# Designing a minibinder against a TfoX/Sxy family protein

The target is a TfoX/Sxy family protein from a Rhodobiaceae bacterium, or possibly one domain of it. The binding site consists mostly of strands and loops.

Target sequence: MSEGFQAYLEDLFAGVPGISFRRMFGGTGIFRDGVMIALVVSDVLYLKADDETAPRFEAEGKGPFFYSRKGKQVSLSYYEAPEALFEDTDTFRAWIDTATGVALAGQKDKRRKL

Starting binder, 75 residues: MSKEEKIREAIEEFKKDGYNYEMKLKKDGKKFILEIIKSGSLTAEEVAFMVDISIPYLYPDPDIIDNLDIIVKDQ

Predicted structure:
């Protein structure tokens, strides 16, 4: 992630409590209270999504992150952030809160009685 | 540096970034199997992805990735 884009995102996330950035080689993970809610690769922000929220991204012309492994395309449940997200603070917060809700719902689904 | 040494170095850099999973690298001829026991909030797919982007970032030799299988297990 370029220094300019990192500074921009740090400012954008400054009002959101519990945010931390963790380096991954080739990218950056954005965590809220220890749960990953966003991913940055090649100066592109991706937000955690599920089957219920993905249509909102698709309506804005945005798709999932994917990469090649051994000639096969592999995708993650992270969708490119809509351009509208960068236009004002209220829109930004709404999309981040949506991604947070997806991430937290995934944690609750892991809790099952034996 | 051998392919094995490159993989082991990438694993150490990954751990330095705070991703302290138990990892075991096995060699079978020219192939390698990296077994990862995950813990915490990341999914198995997210962990595999992080390893898959780290190794080519450090060592852009497709023969390393082509001969590396990654197995992610829950603790």
């Amino acid at each position: 992630m370029s220094e300019g884009f990192q500074a921009y995102l740090e400012d954008l996330f400054a009002g959101v409590p519990g945010i931390s950035f963790r380096r991954m080689f080739g990218g950056t993970g954005i965590f809220r209270d220890g749960v990953m809610i966003a991913l940055v690769v090649s100066d592109v922000l991706y937000l955690k999504a599920d089957d219920e929220t993905a249509p909102r991204f698709e309506a804005e012309g945005k798709g999932p992150f994917f990469y090649s492994r051994k000639g096969k395309q592999v995708s993650l449940s992270y969708y490119e952030a809509p351009e509208a997200l960068f236009e004002d603070t209220d829109t930004f917060r709404a999309w981040i809160d949506t991604a947070t809700g997806v991430a937290l719902a995934g944690q609750k689904d892991k809790r099952r009685k034996l | 540096m051998s392919k094995e040494e490159k993989i082991r170095e990438a694993i150490e850099e990954f751990k330095k970034d705070g991703y302290n999973y138990e990892m075991k690298l096995k060699k079978d001829g020219k192939k390698f199997i990296l077994e990862i026991i995950k813990s915490g909030s990341l999914t198995a797919e997210e962990v595999a992805f992080m390893v898959d982007i780290s190794i080519p970032y450090l060592y852009p030799d497709p023969d390393i990735i082509d001969n590396l299988d990654i197995i992610v297990k829950d603790q």

Every structure and outcome here is computed, and nothing has been measured. Each trial is compared with the baseline, the best design so far. Edited residues belong to the binder, and the partners they touch belong to the target.

## The two helices and the loops

Trial 1 puts asparagine in place of Asp17, which forms a salt bridge with Arg23, and alanine in place of Tyr57, which rests on Phe25 and Gly26. The pair outperforms the start in silico and becomes the baseline. Asn17 still touches Arg23 and Ala57 still touches Phe25, so neither the charge nor the large ring appears necessary.

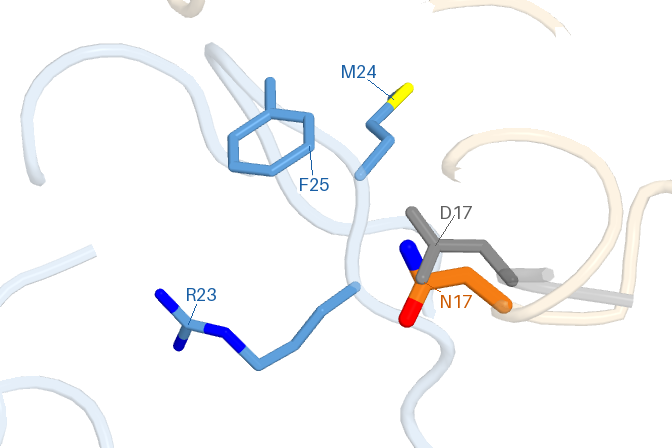
Asparagine in place of Asp17 near target Arg23, Met24 and Phe25, with the old side chain gray, the new one orange and the target blue. Only one of the repeated predictions is pictured each time, with dashes for its possible hydrogen bonds; the text follows the consensus of the predictions, so the two can differ.

Trial 2 has lysine in place of Glu12 and leucine in place of Pro56, neither previously in steady contact, plus leucine in place of Ile65, which grazes Arg69 and Lys70. Predicted affinity is higher, and all three edits carry forward. Leu65 packs against Arg69, while the binder's Ile53 gains Phe65 and Tyr67. Removing a proline may also steady helix 2.

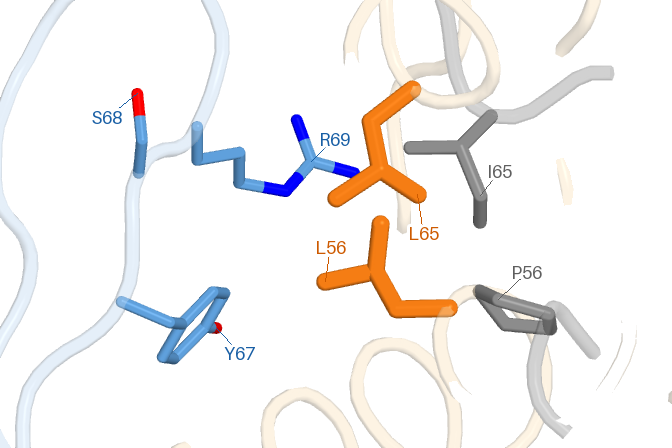
Leucine in place of Ile65 and Pro56, near target Tyr67, Ser68 and Arg69.

Trial 3 uses leucine in place of Ile53, which touches Met24, Gly26, Phe65 and Tyr67, and lysine in place of Leu65, which lies against Arg69. The variant underperforms in silico and is dropped. Leu53 keeps only Gly26, suggesting a poorer fit, and Lys65 bonds to Arg69 through its backbone but brings a like charge nearby.

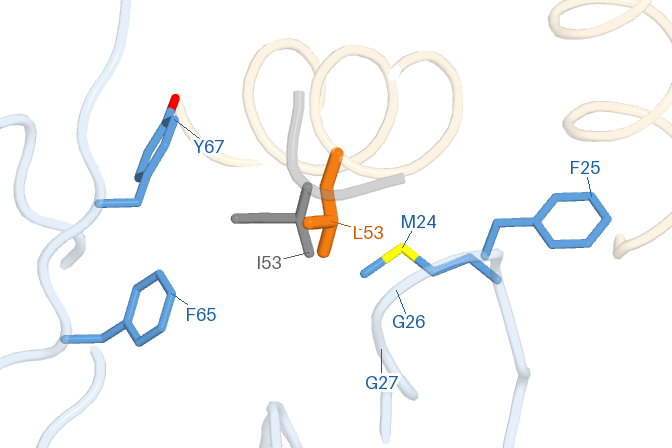
Leucine in place of Ile53, with target Met24 to Gly27, Phe65 and Tyr67.

Trial 4 combines glutamine in place of Glu45, glycine in place of Ser54 and glutamine in place of Leu68. The originals respectively brush Leu76, hydrogen-bond to Phe25's backbone and bond through the backbone to Arg69. The set is predicted to destabilize the complex severely. No reliable pose emerges to explain this, though glycine often weakens helices.

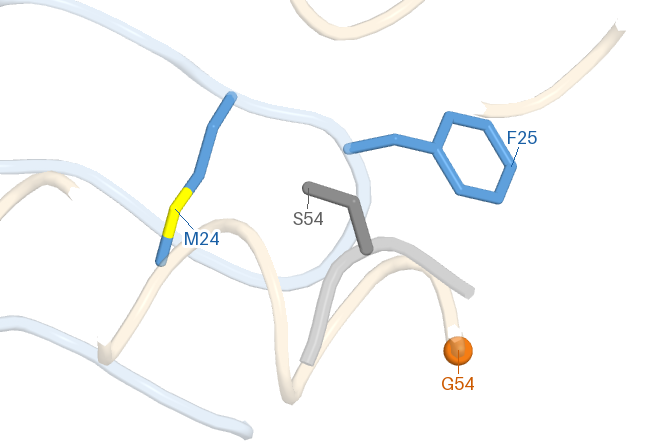
Glycine in place of Ser54 near target Met24 and Phe25, overlaid on the earlier pose.

Trial 5 tries aspartate in place of Ser54 and glycine in place of Leu68, the same two hydrogen-bonding residues, with alanine in place of Leu58, which packs against Phe25. Predicted affinity is far lower. The placement is again uncertain, but removing two leucines could weaken the binder's own core.

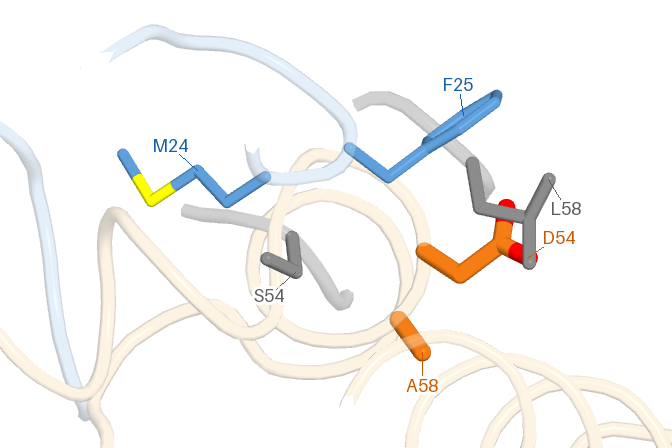
Aspartate in place of Ser54 and alanine in place of Leu58 near target Met24 and Phe25, overlaid on the earlier pose.

Trial 6 places methionine in place of Tyr19, which contacts Arg22, and lysine in place of Phe49, which sits among Leu39, Phe65, Tyr67 and Leu76. Predicted affinity is essentially unchanged, so the baseline stays. Met19 touches Met24. Lys49 lies along Tyr67, Val74 and Leu76 and bonds to Ser75's backbone, so its long carbon chain may partly replace the ring.

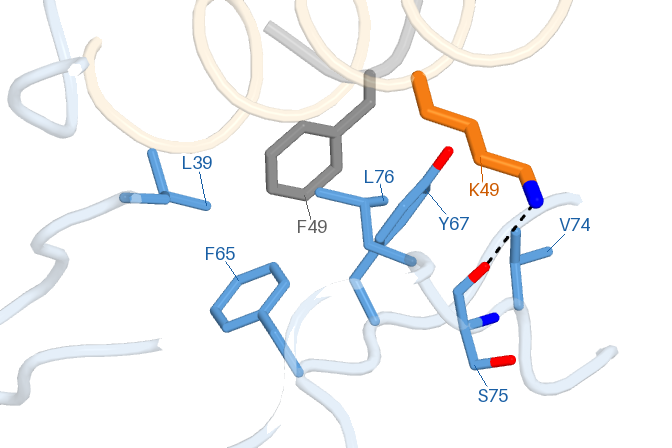
Lysine in place of Phe49 among target Leu39, Phe65, Tyr67, Val74, Ser75 and Leu76.

## The end of helix 2, strand 3 and the loop before helix 2

Trial 7 brings isoleucine in place of Ala57, next to Phe25, and glutamine in place of Asp69, which pairs with Lys70. This is expected to reduce affinity sharply. The binder adopts another pose in which neither new residue holds a contact. Crowding near Phe25 or the lost salt bridge could be responsible.

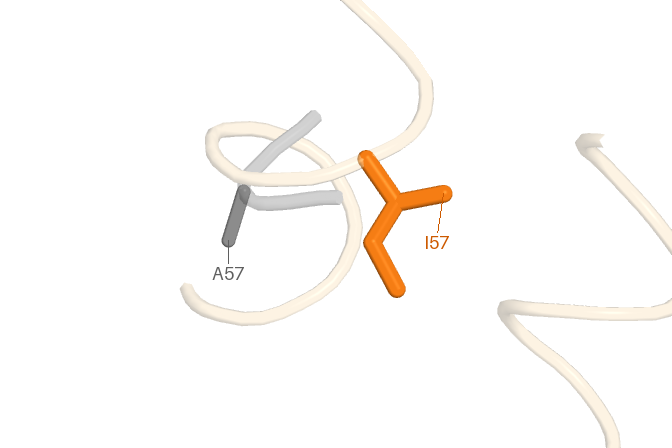
Isoleucine in place of Ala57, with the old binder overlaid on the new pose and no target residue close enough to draw.

Trial 8 introduces phenylalanine in place of Leu56, which skims Tyr67, along with valine in place of Ala57 and tryptophan in place of Leu58, both on Phe25. It underperforms badly in silico. There is no dependable pose, though three larger neighbors may simply be too bulky.

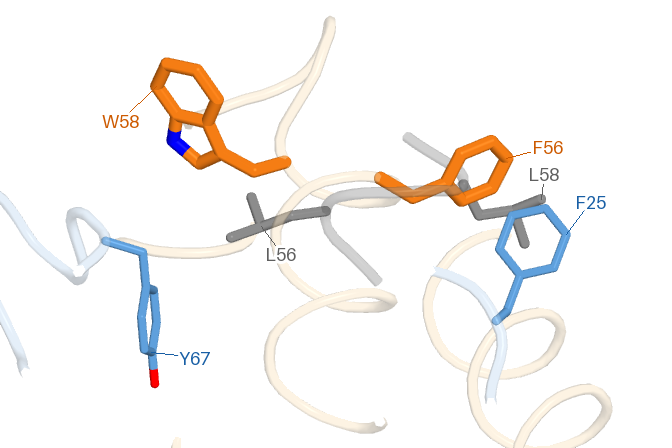
Phenylalanine in place of Leu56 and tryptophan in place of Leu58 near target Phe25 and Tyr67, overlaid on the earlier pose.

Trial 9 sets aspartate in place of Ser41, which bonds to Gly34 and Gln107 and touches Val35, and methionine in place of Leu68, Arg69's backbone partner. Predicted affinity is much lower. Met68 keeps its bond while Asp41 loses both, pointing tentatively to position 41.

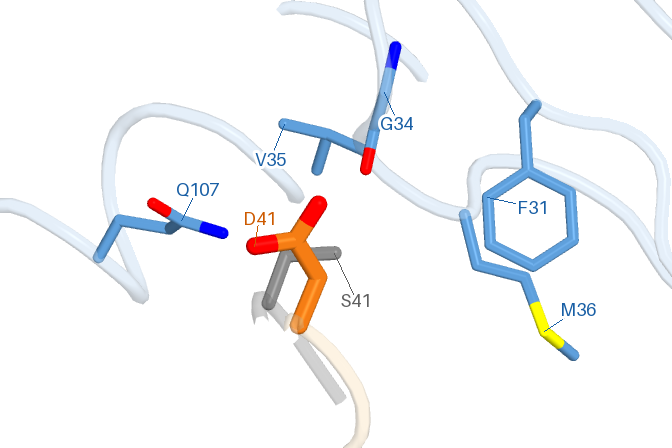
Aspartate in place of Ser41 near target Phe31, Gly34, Val35, Met36 and Gln107.

## Around the target's Phe25 and Tyr67

Trial 10 has tyrosine in place of Phe49, which touches Leu39, Phe65, Tyr67 and Leu76, and methionine in place of Ile53, which touches Met24, Gly26, Phe65 and Tyr67. The pair is expected to enhance affinity greatly and becomes the baseline.

Tyr49 retains most of the ring's packing and adds a hydrogen bond to Gly26's backbone. Flexible Met53 spans Phe25, Gly26 and Tyr67, and the binder's Phe14, Asn17 and Tyr19 now gather on Phe25. A polar anchor and closer enclosure of that ring plausibly explain the gain, though the two edits cannot be separated.

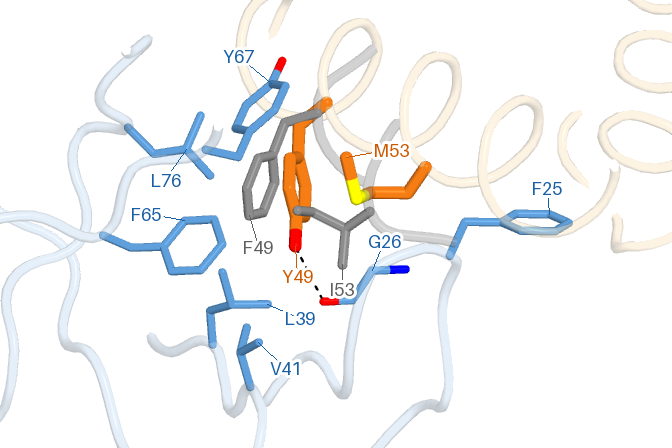
Tyrosine in place of Phe49 and methionine in place of Ile53, with target Phe25, Gly26, Leu39, Val41, Phe65, Tyr67 and Leu76.

Trial 11 puts histidine in place of Phe14 and phenylalanine in place of Tyr19, both partners of Phe25. The result is predicted to destabilize the complex strongly. His14 hardly reaches Phe25 and Phe19 shifts to Arg22 and Met24, probably loosening the cluster.

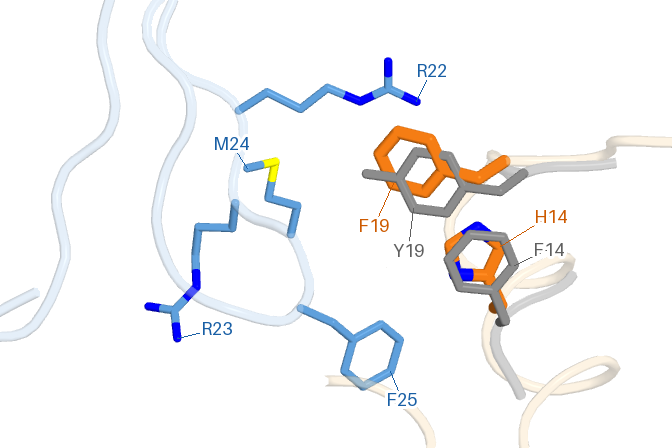
Histidine in place of Phe14 and phenylalanine in place of Tyr19, beside target Arg22 to Phe25.

Trial 12 tests tyrosine in place of Phe14, on Phe25, and proline in place of Leu68, bonded to Arg69. Predicted affinity falls steeply. The backbone bond survives, but Tyr14 only grazes Phe25, and the binder's Tyr19 and Met50 leave it. A more polar ring may fit poorly, and proline may distort the strand.

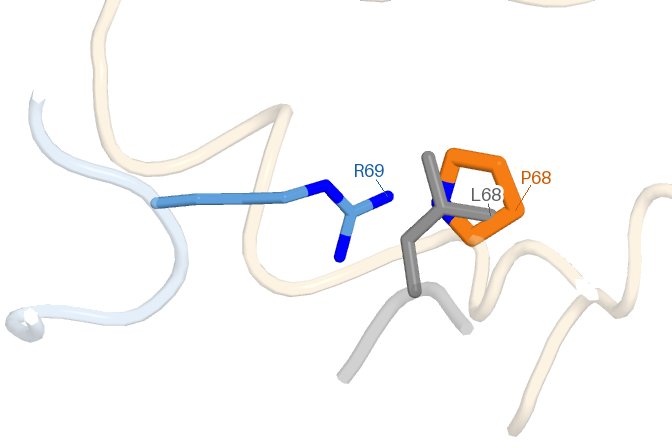
Proline in place of Leu68 beside target Arg69.

## The polar contacts and their neighbors

Trial 13 uses isoleucine in place of Asn17, on Phe25, and threonine in place of Asp52, which hydrogen-bonds to Tyr67 and pairs with Arg69. It underperforms by a wide margin in silico. Ile17 keeps Phe25, but Thr52 merely rests on Tyr67, so the missing polar bonds are a likely cause.

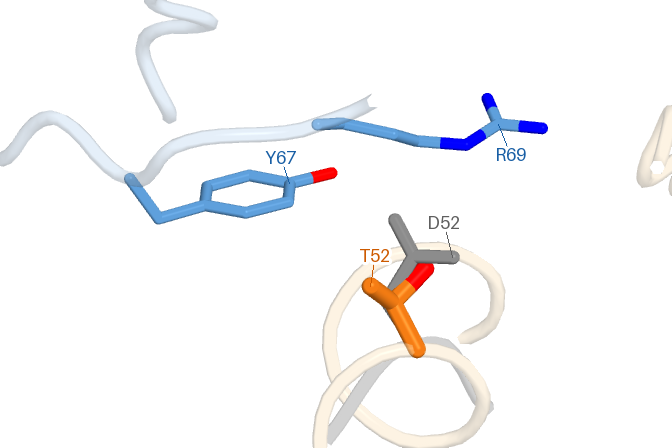
Threonine in place of Asp52 near target Tyr67 and Arg69.

Trial 14 combines tyrosine in place of Glu46, partner of Lys48 and Tyr78, glutamate in place of Asp52, partner of Tyr67 and Arg69, and isoleucine in place of Leu68, bonded to Arg69. These edits are expected to reduce affinity greatly. Glu52 and Ile68 preserve the bonds. Tyr46 finds Met24, Met36, Leu39, Leu76 and Phe25's backbone, which apparently cannot make up for abandoning Lys48 and Tyr78.

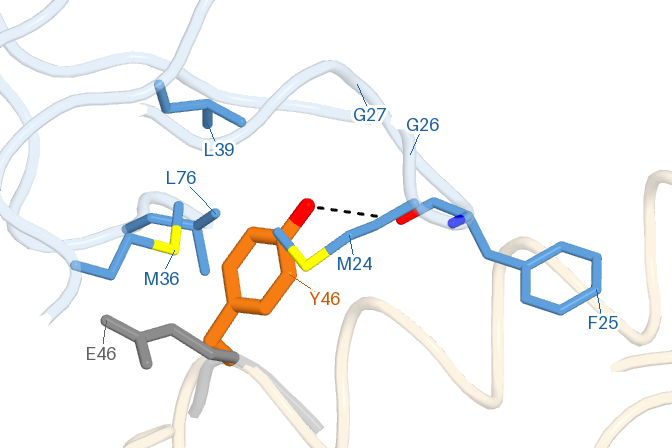
Tyrosine in place of Glu46, with target Met24 to Gly27, Met36, Leu39 and Leu76.

Trial 15 has asparagine in place of Glu45, which now pairs with Lys48, bonds to Ser77 and touches Leu76, and threonine in place of Leu65, on Arg69. Predicted affinity is far lower. Shorter, neutral Asn45 only brushes Leu76, and Thr65 trades packing for a backbone bond. The lost glutamate network probably matters.

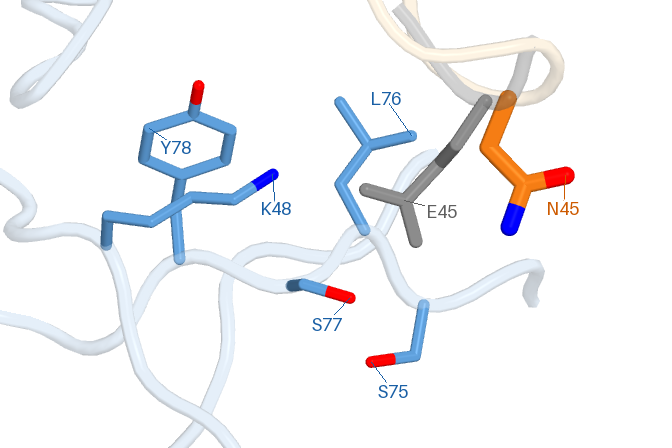
Asparagine in place of Glu45 near target Lys48 and Ser75 to Tyr78.

Trial 16 puts phenylalanine in place of both Ser41, bonded to Gly34 and Gln107, and Met50, which lies on Met24 and Phe25. This is predicted to destabilize the complex heavily. Phe41 loses the Gly34 bond, Phe50 turns toward Met36 and Leu39, and the binder's Phe14, Asn17 and Tyr19 all release Phe25. The added bulk seems to disrupt the fit.

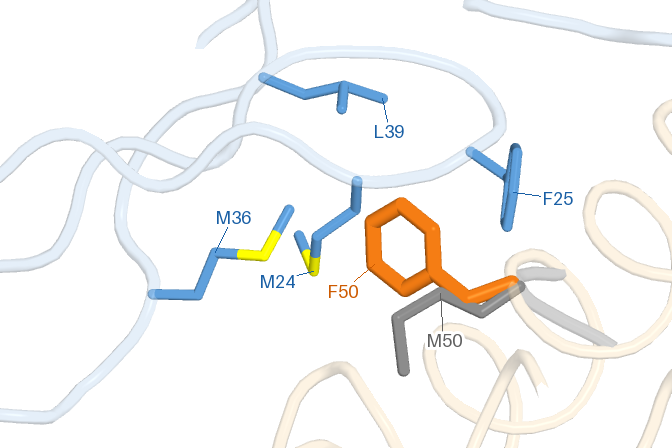
Phenylalanine in place of Met50 near target Met24, Phe25, Met36 and Leu39.

## What the target wants

The best design comes from trial 10 and includes the edits of trials 1 and 2. It far outperforms the start in silico, with a confidently modelled interface.

Final binder: MSKEEKIREAIKEFKKNGYNYEMKLKKDGKKFILEIIKSGSLTAEEVAYMVDMSILALYPDPDILDNLDIIVKDQ

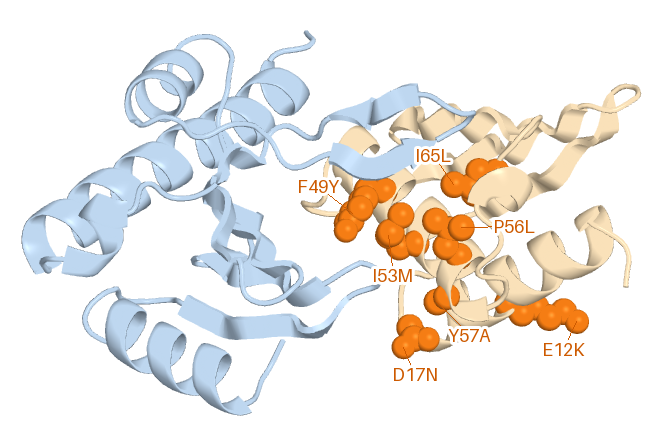
The final complex, with the target pale blue, the binder pale orange and side chains changed from the start as orange spheres.

The predictions favor enclosing the target's Phe25 with the binder's Phe14, Asn17, Tyr19, Met50, Met53 and Ser54. They favor tyrosine at binder position 49, bonding to target Gly26, together with flexible methionine at 53, and leucines at 42 and 65 for nonpolar packing.

Around that center, they favor acidic binder residues facing basic target ones: Glu45 and Glu46 at Lys48, Asp52 at Arg69, and Asp69 at Lys70. Small Ser41 suits the target's Gly34, and the binder's Leu68 supplies a backbone bond to Arg69.

The modelled results argue against neutralizing those acids, making binder position 14 more polar, or putting bulky side chains at 41 and 50 or branched ones at 57. Since every trial changes several residues, these preferences remain inferences.